Q: Which surface of the target, nicotine blue oxidoreductase from Actinomycetes, does this 66-residue minibinder cover?

The target sequence is: MQTAGLLLAAGAGRRMGTPKALVTDPRGPWLTRAVRLLVDGGCDPVTVVLGAAAAEAGRLLDDELEVEVEVQVVLAERWSEGMGASLGAGLTALGDTAAPAVLVTLVDLPDLVPEVVRRLVAAGDGPASLARAAYAGVPGHPVLLGREHWAGVVASAVGDQGARDYLATREVRLVECGDLATGHDVDTPR

The starting binder is: MRDIERLPLDLSAEDIVDFVRSPNPAVRPELEELARREGLDLDVSKITNRSAEGRYDYWLYAGRRR

Backbone model:
């Protein structure tokens, strides 16, 4: 059974001035690049959580992804309450799968490369695993959540903190990826 | 109440008391009424699966303790 991929792309992008799922730069749309990142990194299935501009983002996925790329799209009705609602909806939808773990990433990390995903998937050790990427020692995304942790993450995910509070009290393996990527998010337009 | 499938509670959080799914959006008013009677908030997500075999939708409903 493969590690699932979960892409959080629901944000309104208030500081960006546009929903994050619709952001494009010279290398193309962030949304489809993040889906390909997870696929090329070895995640299956790949689930995307949309919110702001979900209909437009869905069409972008339809138009830009190859038909062979299978994607589950989750629209969480409470997405505007913050990242916790999006993460919870995504994990709940993954409960229908047999996936032993999920790799969670964000749409606003356009500099990630599939090698980061591969390294984190390889660091996973089954349904009890907790791991996350670090960049020059600074913890970031993606985050690997073994299936045994999903219910606890759903219970504790509030506001904009995602899995942060759940992970703060637990041993999480840091997987250094600074040789591969910066780990920087993009939260303002250029 | 038809076209409803209850899901295992092995993913339930402390405040989630039931998970059901249905491809039929017409069941939603009944689920909303049930949640209201039980004092629960109803979290709703629409799931769209996209594959080479086609696309299909279903809704996931989670009853959450306030």
């Amino acid at each position: 059974m493969q590690t699932a991929g979960l892409l959080l792309a629901a944000g309104a992008g208030r500081r960006m001035g546009t929903p994050k799922a619709l952001v494009t730069d010279p290398r193309g749309p962030w949304l489809t690049r993040a889906v390909r990142l997870l696929v090329d990194g070895g995640c299956d299935p790949v689930t995307v959580v949309l919110g702001a501009a979900a209909a437009e983002a869905g069409r972008l996925l339809d138009d830009e992804l190859e038909v062979e790329v299978e994607v589950q799209v989750v629209l969480a009705e409470r997405w505007s309450e913050g990242m916790g609602a999006s993460l919870g909806a995504g994990l709940t939808a993954l409960g229908d799968t047999a996936a032993p773990a999920v790799l969670v990433t964000l749409v606003d990390l356009p500099d990630l490369v599939p090698e980061v995903v591969r390294r984190l998937v390889a660091a996973g050790d089954g349904p009890a695993s907790l791991a996350r990427a670090a960049y020059a020692g600074v913890p970031g995304h993606p985050v690997l959540l073994g299936r045994e942790h999903w219910a606890g993450v759903v219970a504790s995910a509030v506001g904009d903190q995602g899995a942060r509070d759940y992970l703060a009290t637990r041993e999480v393996r840091l997987v250094e990826c600074g040789d591969l990527a910066t780990g920087h998010d993009v939260d303002t337009p250029r | 109440m038809r076209d409803i499938e209850r899901l295992p509670l092995d993913l339930s959080a402390e405040d989630i008391v039931d998970f059901v799914r249905s491809p039929n959006p017409a069941v939603r008013p009944e689920l909303e009424e049930l949640a209201r009677r039980e004092g629960l908030d109803l979290d709703v997500s629409k799931i769209t699966n996209r594959s080479a075999e086609g696309r299909y939708d279903y809704w996931l409903y989670a009853g959450r303790r306030r």

A: It covers an exposed strand and the helices and loops beside it. The binder's third strand runs along the target's strand, with backbone hydrogen bonds from binder Val44, Lys46, Thr48 and Arg50 to target Glu77, Leu75, Val73 and Val71. Around this seam, binder arginines form salt bridges with the target's Asp62, Glu77 and Asp96.

Every structure and effect on binding here comes from computation, not from measurement. Each mutant is made from, and ranked against, the best design so far, called the template.

Q: What happens with tyrosine in place of Arg50?

A: The mutant ranks far lower. Besides pairing through its backbone, Arg50 forms a salt bridge with target Asp62 and a hydrogen bond to the backbone of target Gly58. Tyrosine lacks the positive charge, which may matter in this template, but no reliable pose emerges to show what it does instead.

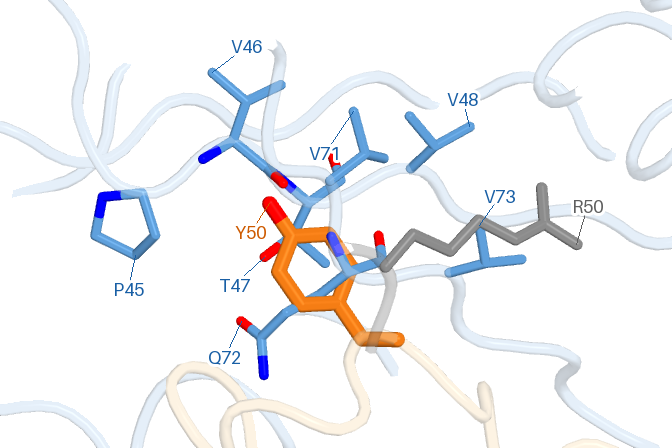
Tyrosine in place of Arg50, overlaid on the template's pose near target Val71, Gln72 and Val73, with the old side chain gray, the new one orange and target residues blue. Only one of the repeated predictions is pictured each time, with dashes for its possible hydrogen bonds; some don't hold up in repeat predictions, and the text doesn't count them.

Q: And next door, leucine in place of Asn49?

A: This also ranks far lower, and its placement on the target is uncertain. Asn49 hydrogen-bonds to target Gln72. Leucine is similar in size but nonpolar, so it probably leaves that amide without a partner.

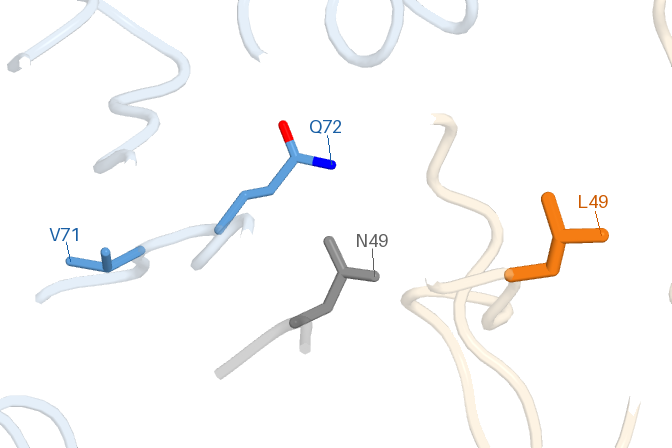
Leucine in place of Asn49, overlaid on the template's pose beside target Val71 and Gln72.

Q: How does tyrosine in place of Ser51 fare?

A: It falls far below the template. Ser51 sits in the loop after the pairing strand and rests against target Glu70. A large ring may crowd this turn, though the mutant gives no dependable structure to check that against.

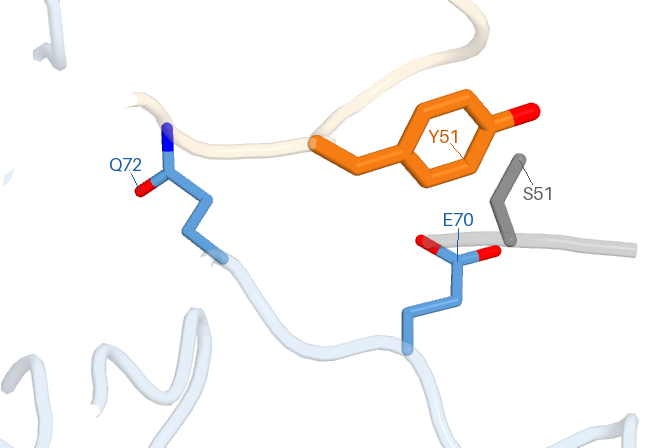
Tyrosine in place of Ser51, superimposed on the template near target Glu70 and Gln72.

Q: What about methionine in place of Lys46 with alanine in place of Arg50?

A: The pair ranks far lower, with no clear binding arrangement. Both new residues could in principle keep the backbone bonds to target Leu75 and Val71, but alanine cannot reach target Asp62 as arginine does. That is a plausible cause, although methionine may contribute.

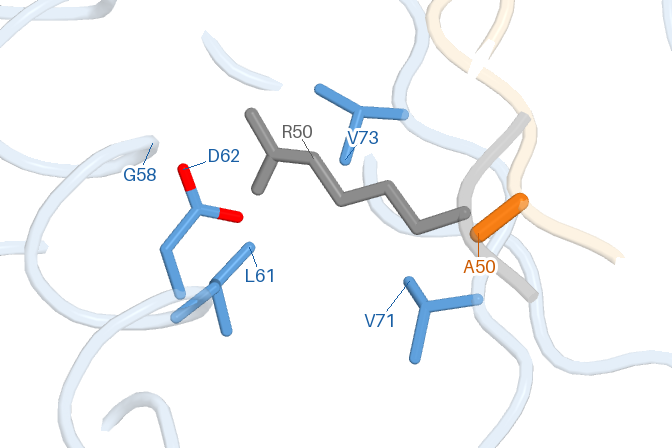
Alanine in place of Arg50, overlaid on the template's pose near target Gly58, Asp62 and Val71.

Q: Suppose the binder has tyrosine in place of Glu14 and glutamate in place of Ser45?

A: Its rank drops sharply. Glu14, in the first helix, only grazes target Ala155, while Ser45, on the pairing strand, lies lightly against target Val74, Leu75, Ala76 and Ala89. A longer, charged side chain may fit badly among those nonpolar residues, but the pose is unresolved and neither mutation appears alone.

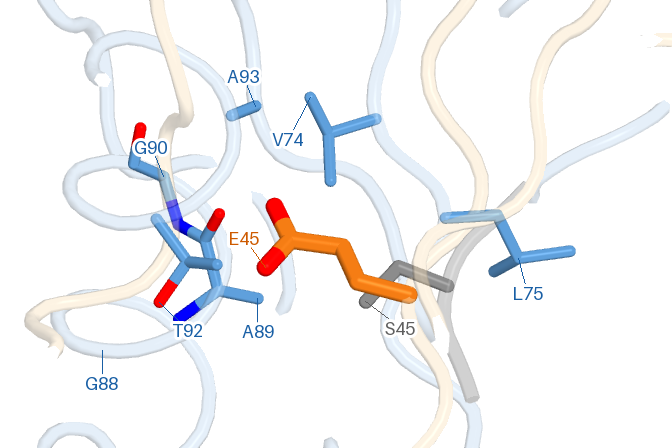
Glutamate in place of Ser45, superimposed on the template among target Val74, Leu75 and Ala89.

Q: What comes of alanine in place of Arg28 and arginine in place of Lys46?

A: A far lower rank, and no trustworthy pose. Arg28 reaches from the binder's second helix to form a salt bridge with target Glu77, which alanine cannot do. Position 46 keeps its charge and bonds to target Leu75 through its backbone, so the lost bridge is the likelier explanation.

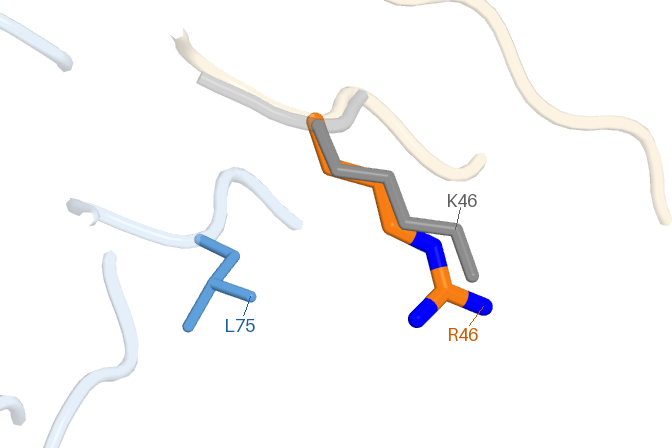
Arginine in place of Lys46, beside target Leu75.

Q: And proline in place of Leu7, leucine in place of Arg28 and methionine in place of Asp41?

A: Together they rank far lower and leave the complex poorly defined. Leucine cannot keep the bridge to target Glu77. Leu7, in a loop, only brushes target Asp96, and Asp41, on the third strand, has no lasting contact, but mutating either could disturb the binder's own fold.

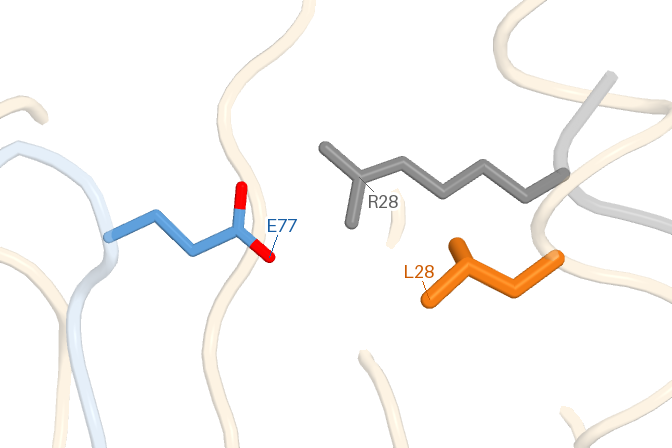
Leucine in place of Arg28, overlaid on the template's pose near target Glu77.

Q: What does aspartate in place of Asn49 do?

A: It sends the mutant far down the ranking. Aspartate keeps asparagine's shape but cannot donate a hydrogen bond to target Gln72, and it brings a negative charge near target Glu70. Either could be responsible, since no reliable pose distinguishes them.

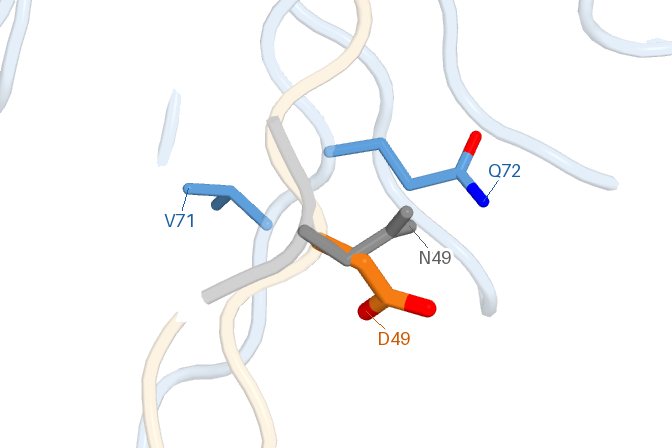
Aspartate in place of Asn49, with target Val71 and Gln72.

Q: How about valine in place of Ile47?

A: This mutant ranks higher and becomes the template. On the pairing strand, Ile47 lies against target Val74, whereas valine touches both Val74 and Gln72. It keeps the branched shape that suits strands and, being smaller, may let the chains settle together. Binder Arg50 also gains contact with target Val71, and binder Ile16 with target Val154, while binder Ala13 trades target Ala155 for Ala151.

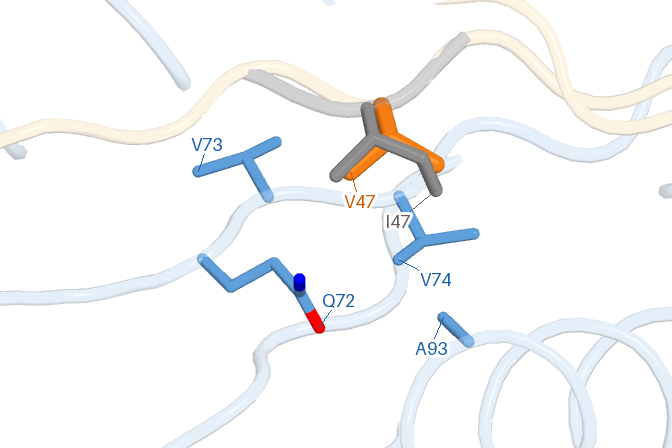
Valine in place of Ile47, with target Gln72, Val73, Val74 and Ala93.

Q: What follows from leucine in place of Ser12 and glutamine in place of Leu60?

A: The result ranks lower, so neither is kept. Leu60, on the fourth strand, covers target Thr92 and Ala93, but the polar glutamine retains only Ala93. Loop position 12 loses a faint touch on target Ala151, and neighboring Leu11 leaves target Thr92, Gly95 and Trp150. New contacts from binder Asp15 to target Ala155 and binder Arg21 to target Asp96 apparently do not make up for the lost nonpolar packing.

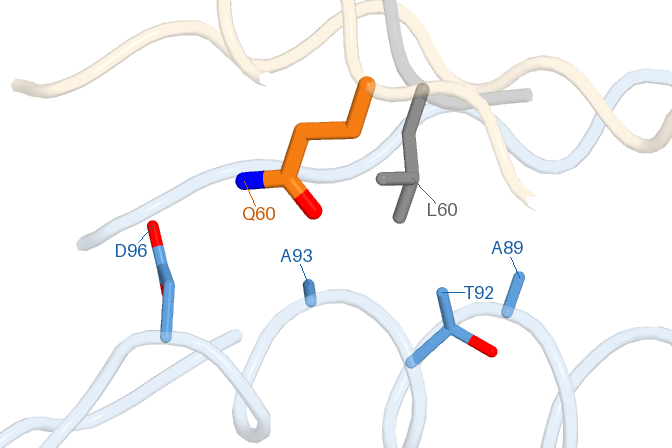
Glutamine in place of Leu60, near target Ala89, Thr92, Ala93 and Asp96.

Q: Take histidine in place of Glu38, glutamate in place of Lys46 and serine in place of Ala62. Where does that rank?

A: Higher, and all three pass into the template. Position 38, in the second helix, stays clear of the target, and Glu46 keeps the backbone bond to target Leu75. Ser62, on the fourth strand, now just reaches target Thr92. Binder Phe19 gains contact with target Gly95 as binder Leu9 and Leu11 lose it, and Leu11 also leaves Thr92. These small shifts do not clearly explain the gain.

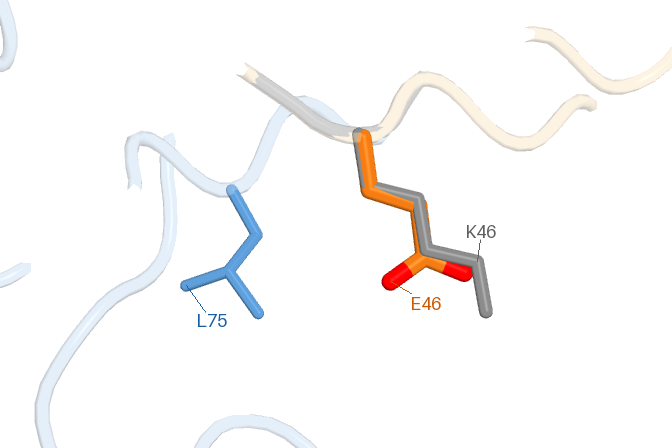
Glutamate in place of Lys46, beside target Leu75.

Q: What about arginine in place of Phe19 together with tyrosine in place of Arg50?

A: The combination ranks higher and is the new template. Arg19 keeps this loop position's contacts with target Thr92 and Gly95, adding a hydrogen bond to the Gly95 backbone and a salt bridge with Asp96. Tyr50 holds the backbone bond to target Val71, exchanges the Asp62 salt bridge for a hydrogen bond, and lies against Asp62, Leu65 and Val73. Binder Asn49 now hydrogen-bonds to target Glu70, which binder Ser51 no longer touches.

Tyr50 alone ranks far lower in the starting design, so its effect seems to depend on Arg19, the intervening mutations, or both.

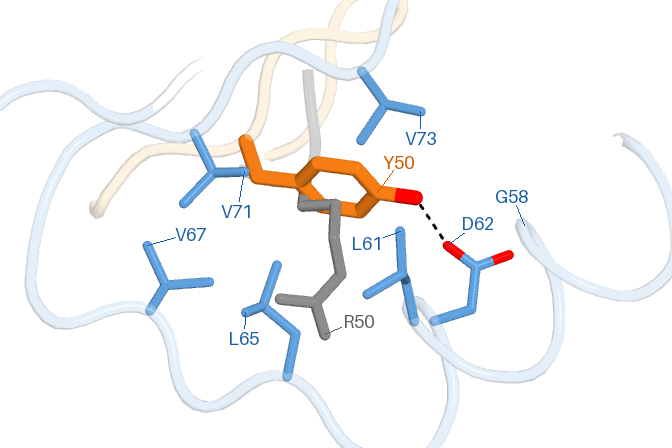
Tyrosine in place of Arg50, among target Asp62, Leu65, Val71 and Val73.

Q: And arginine in place of Val17, glycine in place of Arg19 and tyrosine in place of Glu30?

A: That mutant ranks far lower and has no convincing pose. Glycine removes the side chain that engages target Thr92, Gly95 and Asp96. Val17 and Glu30, in the first and second helices, have no persistent target contacts, so any effect there may act through the binder's fold.

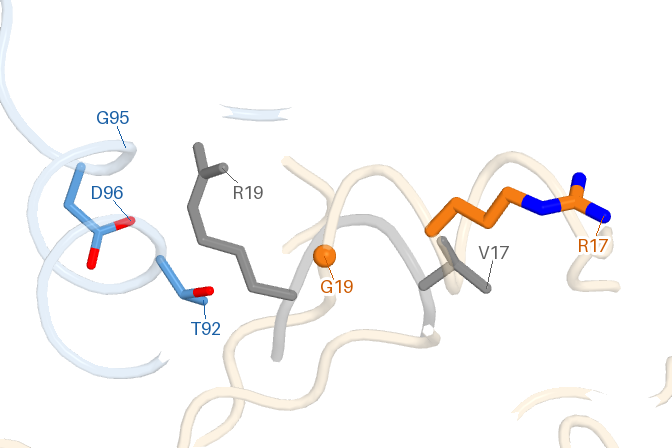
Glycine in place of Arg19 and arginine in place of Val17, with target Thr92, Gly95 and Asp96.

Q: What does glycine in place of Arg19 do by itself?

A: It ranks about the same, and the template keeps arginine. Gly19 only skims target Thr92, and the bonds to Gly95 and Asp96 disappear, as does the one from binder Asn49 to target Glu70. Those bonds therefore look dispensable here, perhaps partly because binder Arg21 also pairs with Asp96. The previous mutant's fall probably involves Arg17 or Tyr30, alone or combined with the glycine.

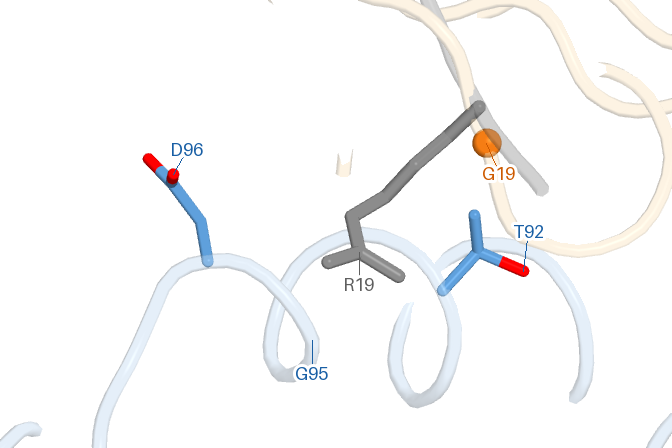
Glycine in place of Arg19, near target Thr92, Gly95 and Asp96.

Q: How does threonine in place of Ser12 compare?

A: It comes out roughly level, leaving the template unchanged. Neither side chain makes steady contact with the target from this loop, and extra packing of binder Arg19 against target Asp96 makes no evident difference.

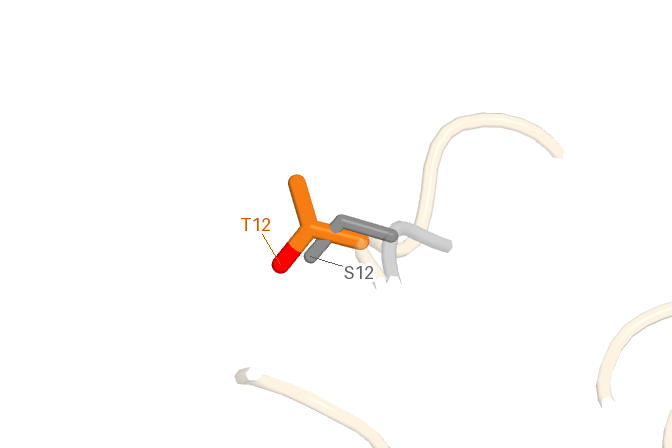
Threonine in place of Ser12, with no target residue near enough to draw.

Q: And leucine in place of Ile16 with arginine in place of Asn49?

A: The rank hardly moves, and neither is carried forward. Position 16, in the first helix, has no stable target contact before or after. Arg49 replaces the hydrogen bond to target Glu70 with a salt bridge and also touches Gln72, while binder Tyr50 loses target Leu65. One polar link seems to stand in for another.

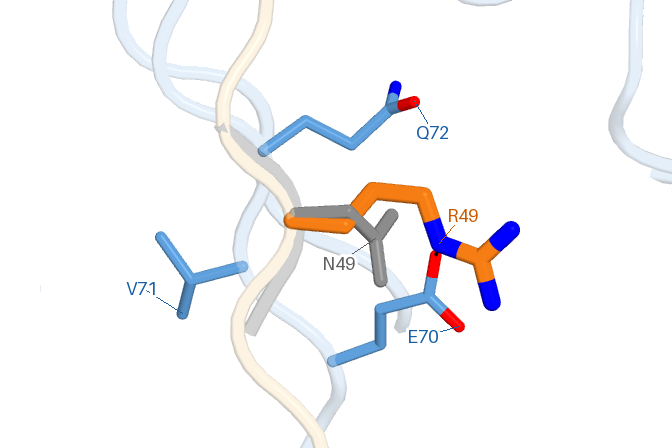
Arginine in place of Asn49, with target Glu70, Val71 and Gln72.

Q: What about valine in place of Arg28 and phenylalanine in place of Leu42?

A: They rank far below the template, without a dependable pose. Valine cannot form the salt bridge to target Glu77. Leu42, on the third strand, has no regular target contact, though a ring there might disrupt the binder's own packing.

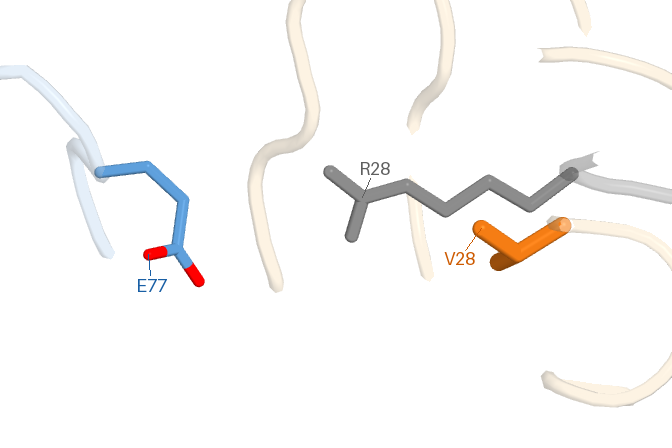
Valine in place of Arg28, near target Glu77.

Q: Which design ranks highest overall?

A: The template carrying Arg19, His38, Glu46, Val47, Tyr50 and Ser62. It ranks far higher than the start, and its interface is confidently predicted.

Its sequence is: MRDIERLPLDLSAEDIVDRVRSPNPAVRPELEELARRHGLDLDVSEVTNYSAEGRYDYWLYSGRRR

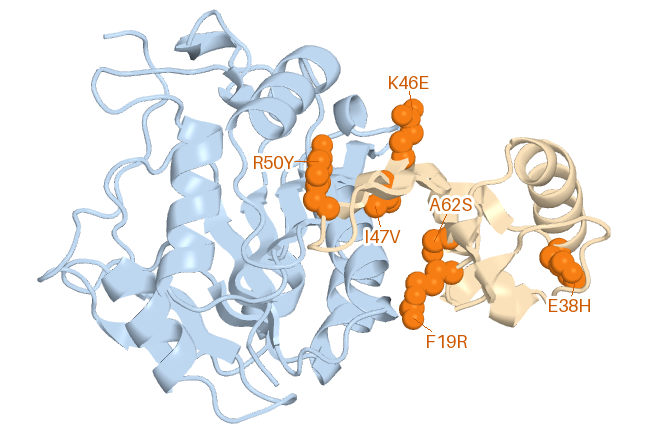
The whole final complex, with the target pale blue, the binder pale orange and side chains that differ from the start as orange spheres.

Q: So what does this target want from a binder?

A: The predictions favor a strand paired to the target through the backbones of binder positions 44, 46, 48 and 50. Along it, they prefer valine to isoleucine at 47 and a hydrogen-bond donor at 49, near target Glu70 and Gln72. Position 50 suits a partner for target Asp62: arginine at the start, or tyrosine in the later setting.

Beside the strand, they favor keeping leucine at 60 against target Thr92 and Ala93, and arginine at 28 opposite target Glu77. Every mutant lacking Arg28 ranks far lower, although neither position is mutated alone. Binder Arg21 and Arg55 bridge to target Asp96 and Asp62, and binder Asp43 to target Arg78, but their importance is untested, while Arg19 appears optional.

For predicted binding, the things to avoid are leucine or aspartate at 49, tyrosine at 51 and, less certainly, glutamate at 45 or drastic mutations in the binder's helices, even away from the target.